A histidine near the start of a β-strand marks this site on an HPr domain-containing protein from Anaerostipes. Beside the strand lies a helix rich in charged residues, followed by the end of the chain. The binder is a nanobody of 125 residues, and both chains are numbered sequentially, with no antibody numbering scheme.

The target reads: MKSHSFIIKSPQGLHARPCTTLAAAAKKFDSTVTMTFNGNCFDVCNPISLMTACVGCNDEIILSVSGNDEDKAMEEFIRIMNEELAE

The starting nanobody reads: QVQLQESGGGLVQAGGSLRLSCAASGRTSSNYVMGWFRQAPGKEREFVAAILMSDGRTKYVDSVKGRFTISRDNSKNTVYLEMNSLKPEDTAVYYCGALLNVVSLDMEPRYVYYWGQGTQVTVSS

The two are predicted to dock like this:
């Protein structure tokens, strides 16, 4: 299992577009992808579940990946956070 | 885009000291991590030290603990690596690495998104 903490810098937080982006990425891998926020765990493959977490701008989340392709999955999430969700 | 510029490498005798600098320019964030890595000939690039730019927390690989110190200057978006008691096995190309929007100090080379060009450090016996 690999885990990294991220700060959400999108001005609207994890609104629909970021959640859909994360969910689409998670579905490409065999690994289980979970988000932890304020002690609660969310399935990243479910963008509606992610939206219910109400992650705002400057909030810290933890992404955890576990599976045979966990290294490649974490690389993709880091890219997303540095390129697609960097605002 | 973030651009990283390393400086301060060179040739030094064993037991000596060097100070490396890495300046970040372009798009930056108040929440990012910078670190130093090194690659010796025939070896994979390895983590040396990291610092969280927002609060100054640090992490070091065990082999440099007590000899190397990472520090930051947020007004210049720059990190430093003060290397003391240098040994020939410290000889390597030293790379600066950075990640935006990450607050973890566990920096594996495969997860580093921005790299500098590297600076050579050679420690003669």
């Amino acid at each position: 299992m690999k885990s990294h903490s991220f700060i959400i810098k999108s001005p609207q937080g994890l609104h629909a577009r970021p959640c859909t982006t994360l969910a689409a990425a998670a579905k490409k891998f065999d690994s289980t992808v979970t988000m932890t926020f304020n002690g609660n765990c969310f399935d990243v493959c479910n963008p509606i579940s992610l939206m219910t977490a109400c992650v705002g701008c400057n909030d810290e989340i933890i992404l955890s990946v576990s599976g045979n392709d966990e290294d490649k999955a974490m690389e993709e999430f880091i890219r997303i956070m540095n390129e697609e969700l960097a605002e | 885009q973030v651009q990283l510029q390393e400086s301060g490498g060179g040739l030094v005798q064993a037991g000596g000291s060097l100070r490396l600098s890495c300046a970040a320019s372009g798009r930056t964030s108040s929440n990012y991590v910078m670190g130093w890595f090194r690659q010796a000939p025939g070896k994979e690039r390895e983590f040396v030290a990291a610092i969280l730019m927002s609060d100054g927390r640090t992490k070091y690989v065990d082999s440099v603990k007590g000899r190397f110190t990472i520090s930051r200057d947020n007004s210049k978006n720059t990190v430093y690596l003060e290397m003391n008691s240098l040994k020939p096995e410290d000889t390597a190309v030293y790379y600066c690495g950075a990640l935006l929007n990450v607050v973890s100090l566990d920096m594996e080379p495969r997860y580093v998104y921005y790299w500098g060009q590297g600076t050579q450090v050679t420690v003669s016996s």

All structures and outcomes here are computed, and none has been tested by experiment. Each candidate carries one edit to the parent, meaning the best design so far.

In the nanobody's CDR3, N101 pairs backbone to backbone with the target's I7, rests against K9 and hydrogen-bonds to the backbone of M81. Would N to F at position 101 be an affinity-maturing change? No, it is predicted to erode affinity. The candidate has no reliable placement on the target. A phenyl ring cannot donate a hydrogen bond, so the link to M81 is a likely casualty.

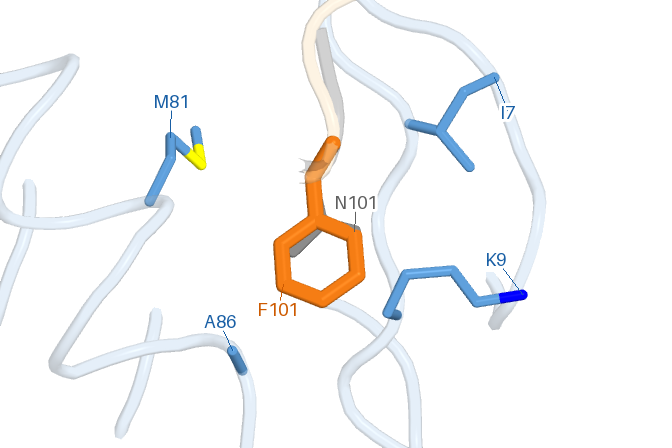
N to F at position 101 near the target's I7, K9, M81 and A86, with the old side chain gray, the new one orange and target residues blue. These views use one predicted model apiece and draw its polar contacts as dashes; the text counts only contacts that most of the models share.

Further along CDR3, Y113 lies on the target's helix at R79, N82 and E83, and hydrogen-bonds to E83. Does Y to N at position 113 leave binding intact? No, predicted binding is impaired, and the pose becomes uncertain. Asparagine is polar, but probably too short to cover the helix and reach E83.

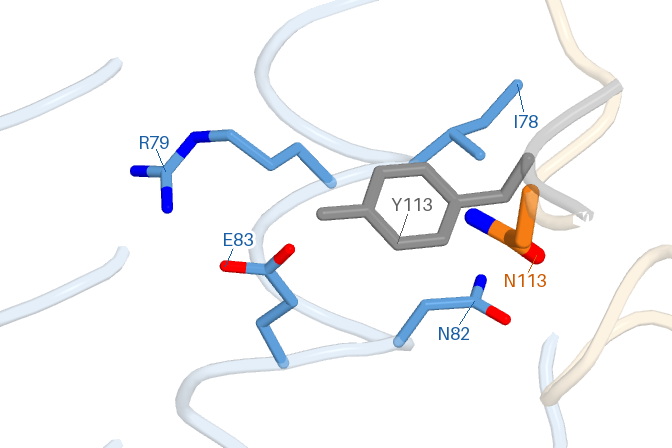
Y to N at position 113, laid onto the parent's pose, with the target's I78, R79, N82 and E83.

The nanobody's V103 pairs its backbone with the target's S5 and sits against S5, I7 and E60. Consider V to G at position 103: does it raise, lower or preserve binding? It lowers it in the prediction, leaving no dependable pose. Glycine offers no side chain to the strand and may also loosen the loop.

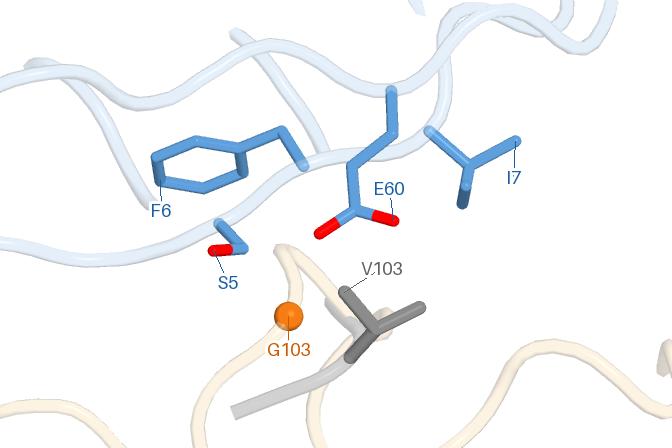
V to G at position 103, laid onto the parent's pose, with the target's S5, F6, I7 and E60.

Return to the nanobody's N101, held among the target's I7, K9 and M81. Is binding diminished with N to Q at position 101? Yes, it is predicted to be, and the complex is poorly defined. Glutamine keeps the amide but adds a carbon, which suggests that reach matters as well as chemistry.

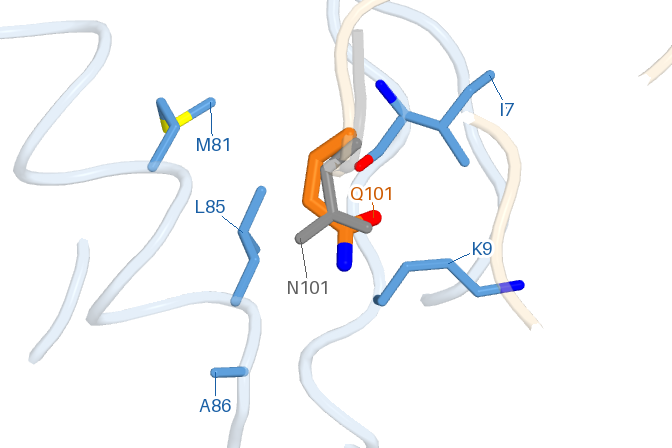
N to Q at position 101, beside the target's I7, K9, M81, L85 and A86.

Over in CDR1, R27 only grazes the target's last residues, A86 and E87. Is the candidate with R to K at position 27 predicted to bind more strongly? Yes, it appears to, and it becomes the parent. K27 hydrogen-bonds to the backbone of E87, perhaps because its compact charged tip fits the chain end better. Elsewhere, the nanobody's L100 gains packing on the target's N82, while V103 loses its backbone pairing and packing with S5, and E108 its salt bridge to K2. The gain may therefore reflect a broader resettling.

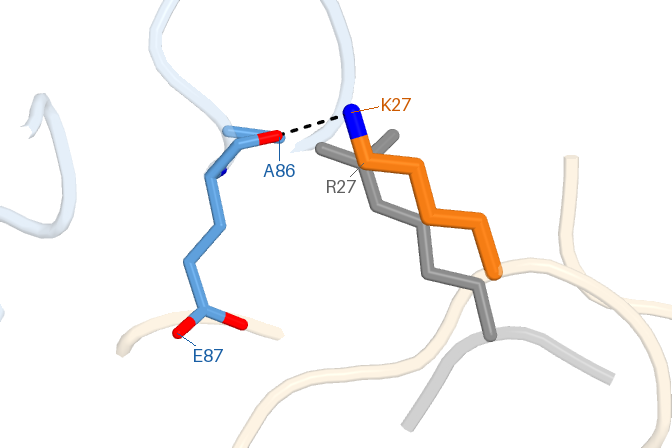
R to K at position 27, beside the target's A86 and E87.

With K27 in place, the nanobody's N101 still meets the target's I7, K9 and M81. Is N to Q at position 101 likely to strengthen binding in this parent? No, it is expected to weaken it greatly, with no trustworthy pose. The CDR1 edit apparently does nothing to accommodate the longer amide.

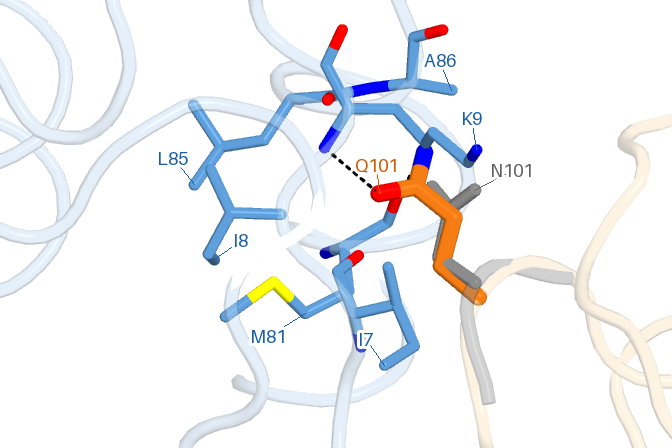
N to Q at position 101 in the K27 parent, with the target's I7, I8, K9, M81, L85 and A86.

Leucine is close in size to that asparagine, whose side chain bonds to the target's M81 backbone. Would N to L at position 101 mature affinity? No, computed affinity falls sharply, and no clear placement emerges. Similar bulk without a polar group seems insufficient.

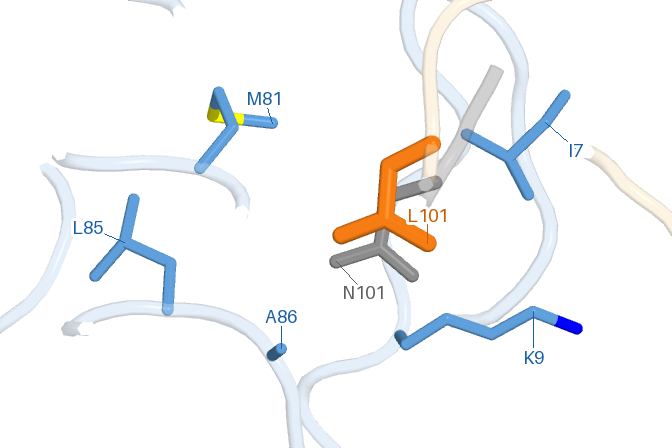
N to L at position 101, among the target's I7, K9, M81, L85 and A86.

Next door in CDR3, V102 rests on the target's histidine, H4, in this parent. Does V to G at position 102 leave binding intact? No, modelled binding is badly impaired, and the pose is in doubt. Besides losing that contact, glycine may let the loop wander just where its neighbor must pair with the strand.

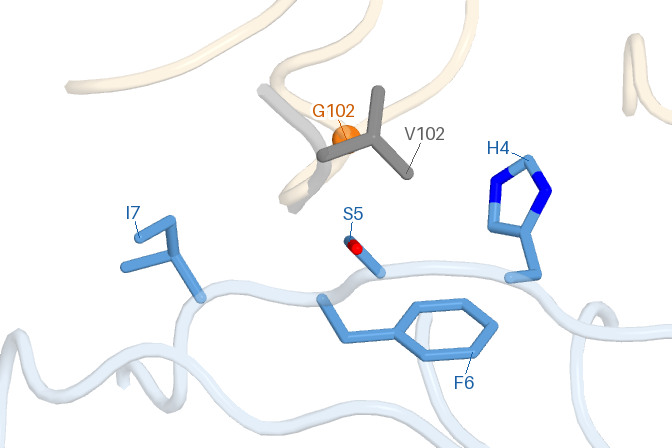
V to G at position 102, facing the target's H4, S5, F6 and I7.

Tryptophan has a hydrogen-bond donor, as does the asparagine lying between the target's K9 and M81. Does N to W at position 101 raise, lower or preserve binding? It lowers predicted binding steeply, and the nanobody finds no convincing position. The donor sits in a large, rigid ring system that probably cannot stand in for a small amide.

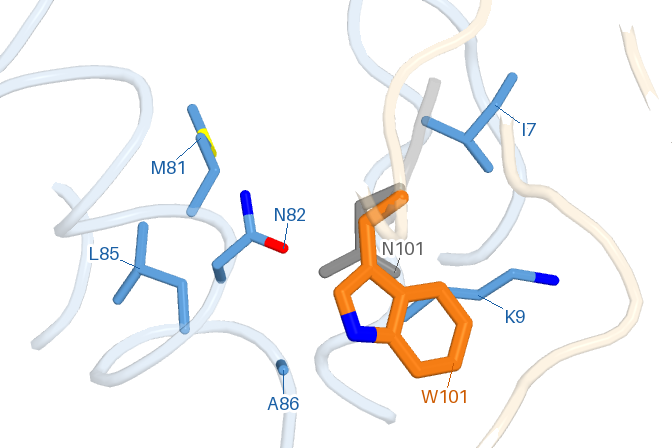
N to W at position 101, with the target's I7, K9, M81, N82, L85 and A86.

Tyrosine would bring a hydroxyl to the same spot by the target's I7, K9 and M81. Is binding diminished with N to Y at position 101? Yes, severely in the prediction, and the arrangement cannot be trusted. The hydroxyl likely projects well beyond the point where asparagine meets M81.

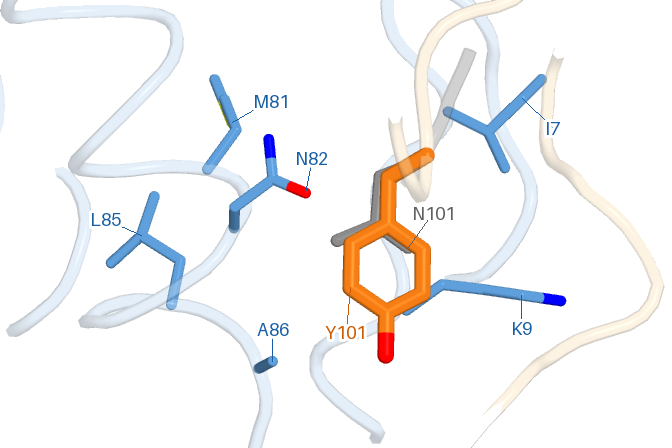
N to Y at position 101, with the target's I7, K9, M81, N82, L85 and A86.

In CDR3, L100 packs against the target's N82 and hydrogen-bonds to it through its own backbone. Is the candidate with L to T at position 100 predicted to bind more strongly? No, it appears to bind far more weakly, without a settled pose. Threonine could in principle keep the backbone bond, so its shorter reach or its branching near the backbone may be responsible.

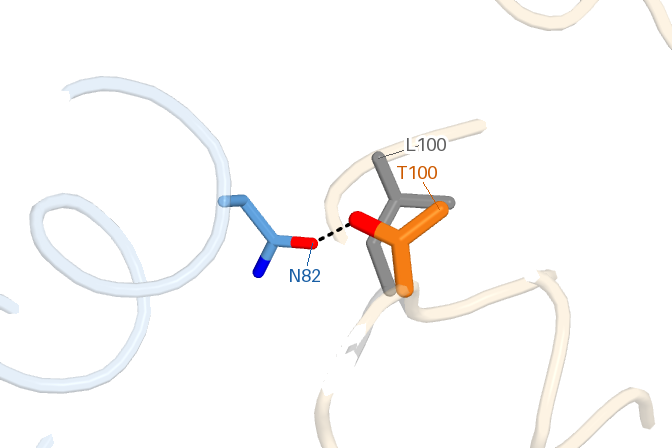
L to T at position 100, next to the target's N82.

Also in CDR3, R110 lies against D71 and E75 on the target's helix and forms salt bridges with both. Is R to Y at position 110 likely to strengthen binding? Yes, the predicted gain is large, and this candidate, which retains K27, becomes the parent. Y110 packs against the target's K2, M74 and E75 and hydrogen-bonds to the backbone of D71. Its neighbor Y111 leaves E75 but gains packing on H4 and a hydrogen bond to the backbone of S3, while the nanobody's S30 adds a backbone bond to E87. Exposed salt bridges often contribute little because water competes for the charges, and a ring spanning strand and helix plausibly offers more.

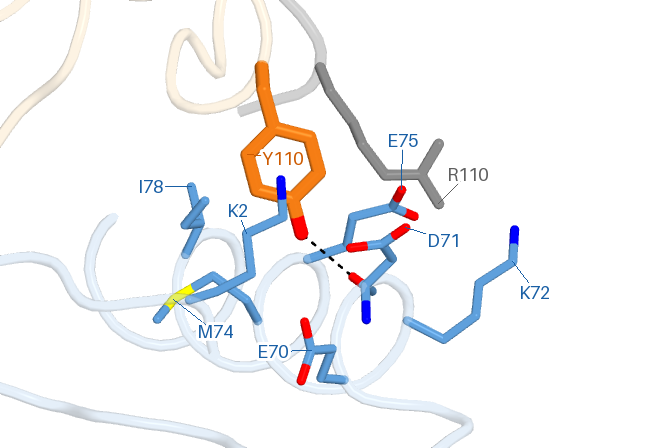
R to Y at position 110, with the target's K2, E70, D71, K72, M74, E75 and I78.

The nanobody's Y113 now covers the target's I78, R79, N82 and E83, still hydrogen-bonding to E83. Would Y to F at position 113 count as affinity maturation? No, predicted affinity erodes heavily, and the placement becomes unreliable. Only the hydroxyl is removed, which points to the E83 bond. Together with the asparagine candidate, this suggests a need for a polar tip at tyrosine's reach.

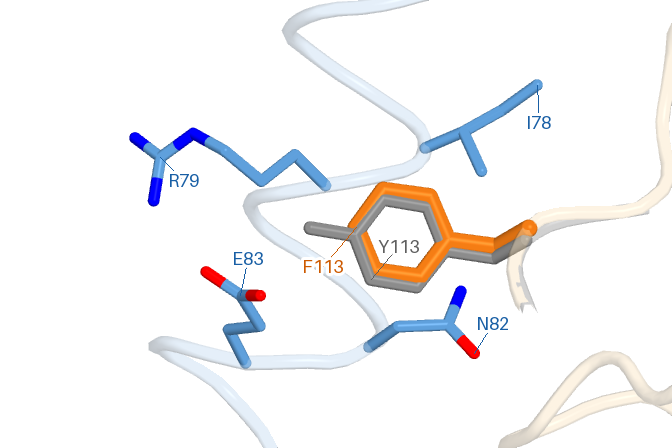
Y to F at position 113, against the target's I78, R79, N82 and E83.

In the present parent, the nanobody's V102 just brushes the target's strand from H4 to I7. Does V to P at position 102 leave binding intact? No, it is predicted to do great damage, and no firm pose is found. Such light contacts hardly explain that. Glycine frees the backbone and proline constrains it, so both results may reflect a disturbed loop shape.

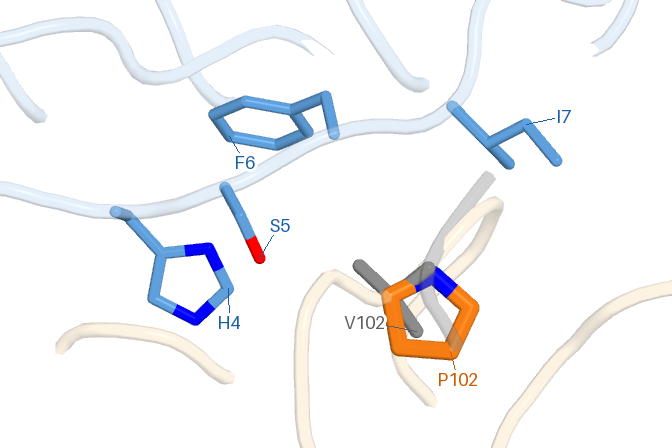
V to P at position 102, laid onto the parent's pose, with the target's H4, S5, F6 and I7.

The nanobody's Y110 touches the target's K2, M74 and E75 and bonds to the D71 backbone. Consider Y to E at position 110: is binding raised, lowered or preserved? The prediction lowers it drastically, with no credible docked arrangement. Glutamate might pair with K2, but it gives up the ring and puts negative charge near D71 and E75, where repulsion is likely.

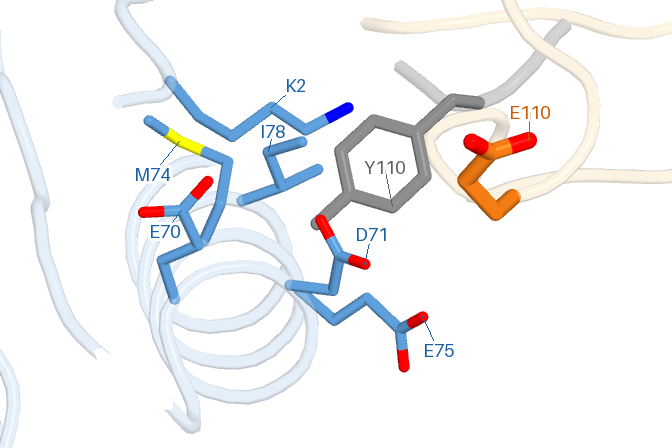
Y to E at position 110, with the target's K2, E70, D71, M74, E75 and I78.

Beside it, Y111 packs on the target's H4 and I78 and hydrogen-bonds to the backbone of S3. Is binding diminished with Y to L at position 111? Yes, computed binding is much diminished. L111 keeps the H4 contact but loses S3 and I78. The nanobody's Y110 also loses its packing on K2 and M74 and its bond to D71, suggesting that the adjacent tyrosines support each other.

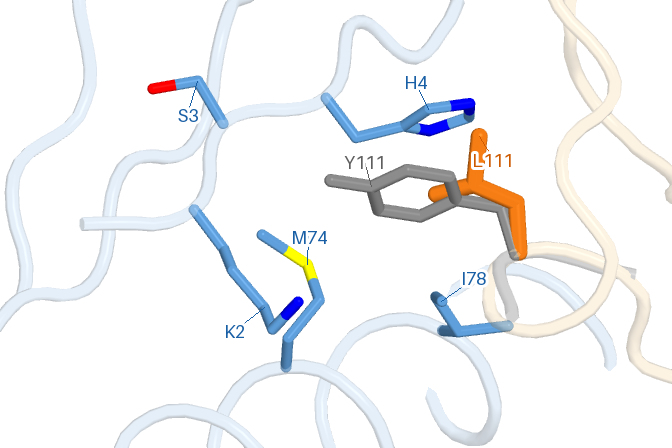
Y to L at position 111, with the target's K2, S3, H4, M74 and I78.

Back in CDR1, S30 hydrogen-bonds to the target's K9 and E87, and also reaches E87 through its backbone. Is the candidate with S to A at position 30 predicted to bind more strongly? No, it appears much weaker, and its position on the target is unresolved. Alanine lacks only the hydroxyl, so the side-chain bonds probably help secure this edge of the interface.

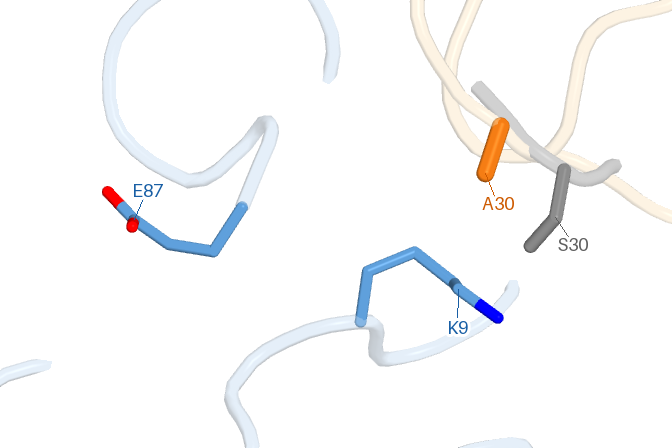
S to A at position 30, near the target's K9 and E87.

Histidine, like the nanobody's Y111 between the target's S3, H4 and I78, is aromatic and can form hydrogen bonds. Is Y to H at position 111 likely to strengthen binding? No, it is expected to weaken it substantially. H111 touches H4 but misses S3 and I78, and the neighboring Y110 loses its D71 bond and E75 packing. Like leucine, histidine seems too short to span strand and helix.

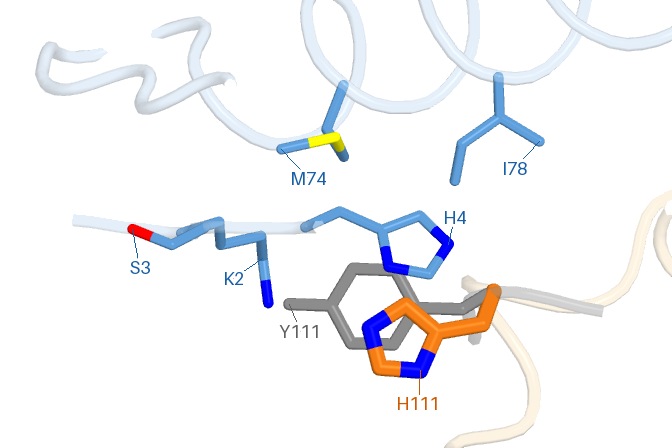
Y to H at position 111, with the target's K2, S3, H4, M74 and I78.

In CDR1, N31 rests on the target's I7 and hydrogen-bonds to K9. Would N to K at position 31 be an affinity-maturing change? No, predicted affinity drops a long way, and the pose is indeterminate. Lysine cannot accept a hydrogen bond from K9, and the two positive charges probably repel.

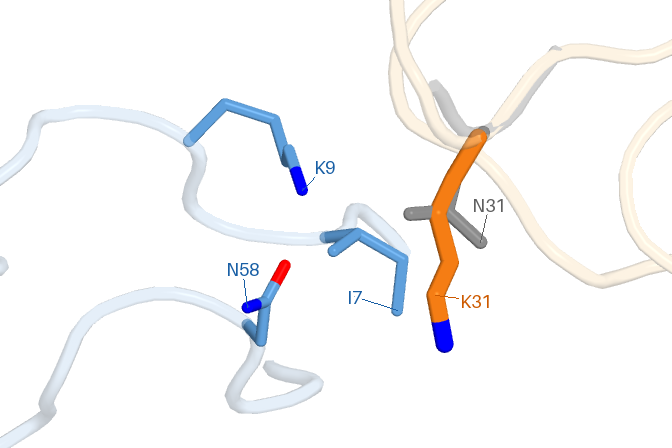
N to K at position 31, beside the target's I7, K9 and N58.

The best design overall carries R to K at position 27 and R to Y at position 110. It is predicted to bind far better than the start, although its modelled interface is only moderately confident.

Its sequence reads: QVQLQESGGGLVQAGGSLRLSCAASGKTSSNYVMGWFRQAPGKEREFVAAILMSDGRTKYVDSVKGRFTISRDNSKNTVYLEMNSLKPEDTAVYYCGALLNVVSLDMEPYYVYYWGQGTQVTVSS

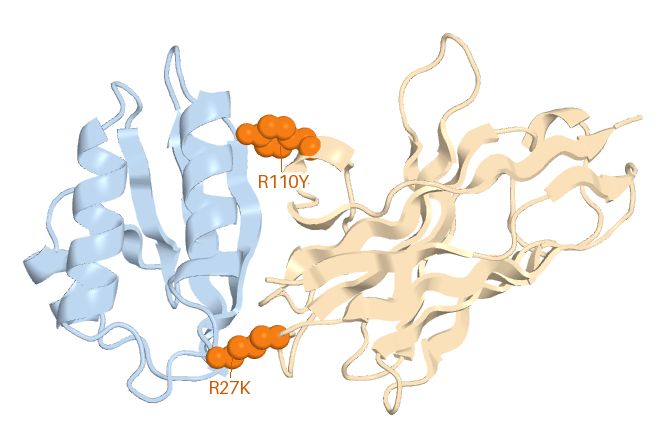
The whole final complex, with the target pale blue, the nanobody pale orange and the side chains that differ from the start as orange spheres.

So what does this target want from a binder? The predictions favor tyrosines along its helix and neighboring strand: one at nanobody position 110 to cover K2, M74 and E75, one at 111 to join S3 and H4 to I78, and one at 113 to offer E83 a hydroxyl. In the middle, they favor asparagine at 101, which pairs with I7 and reaches the M81 backbone, flanked by leucine at 100 and valines at 102 and 103. In CDR1, they favor lysine at 27 toward the target's E87 and small polar residues at 30 and 31 toward K9.

The same predictions argue against larger or nonpolar residues at 101, threonine at 100, glycine or proline at 102, glycine at 103, and shortening the tyrosines or removing the hydroxyls at 30 and 113. They also disfavor placing like charges together, as with glutamate at 110 or lysine at 31. Even beside the acidic stretch of the helix, they prefer a well-fitted ring with a hydrogen-bonding tip to arginine's salt bridges.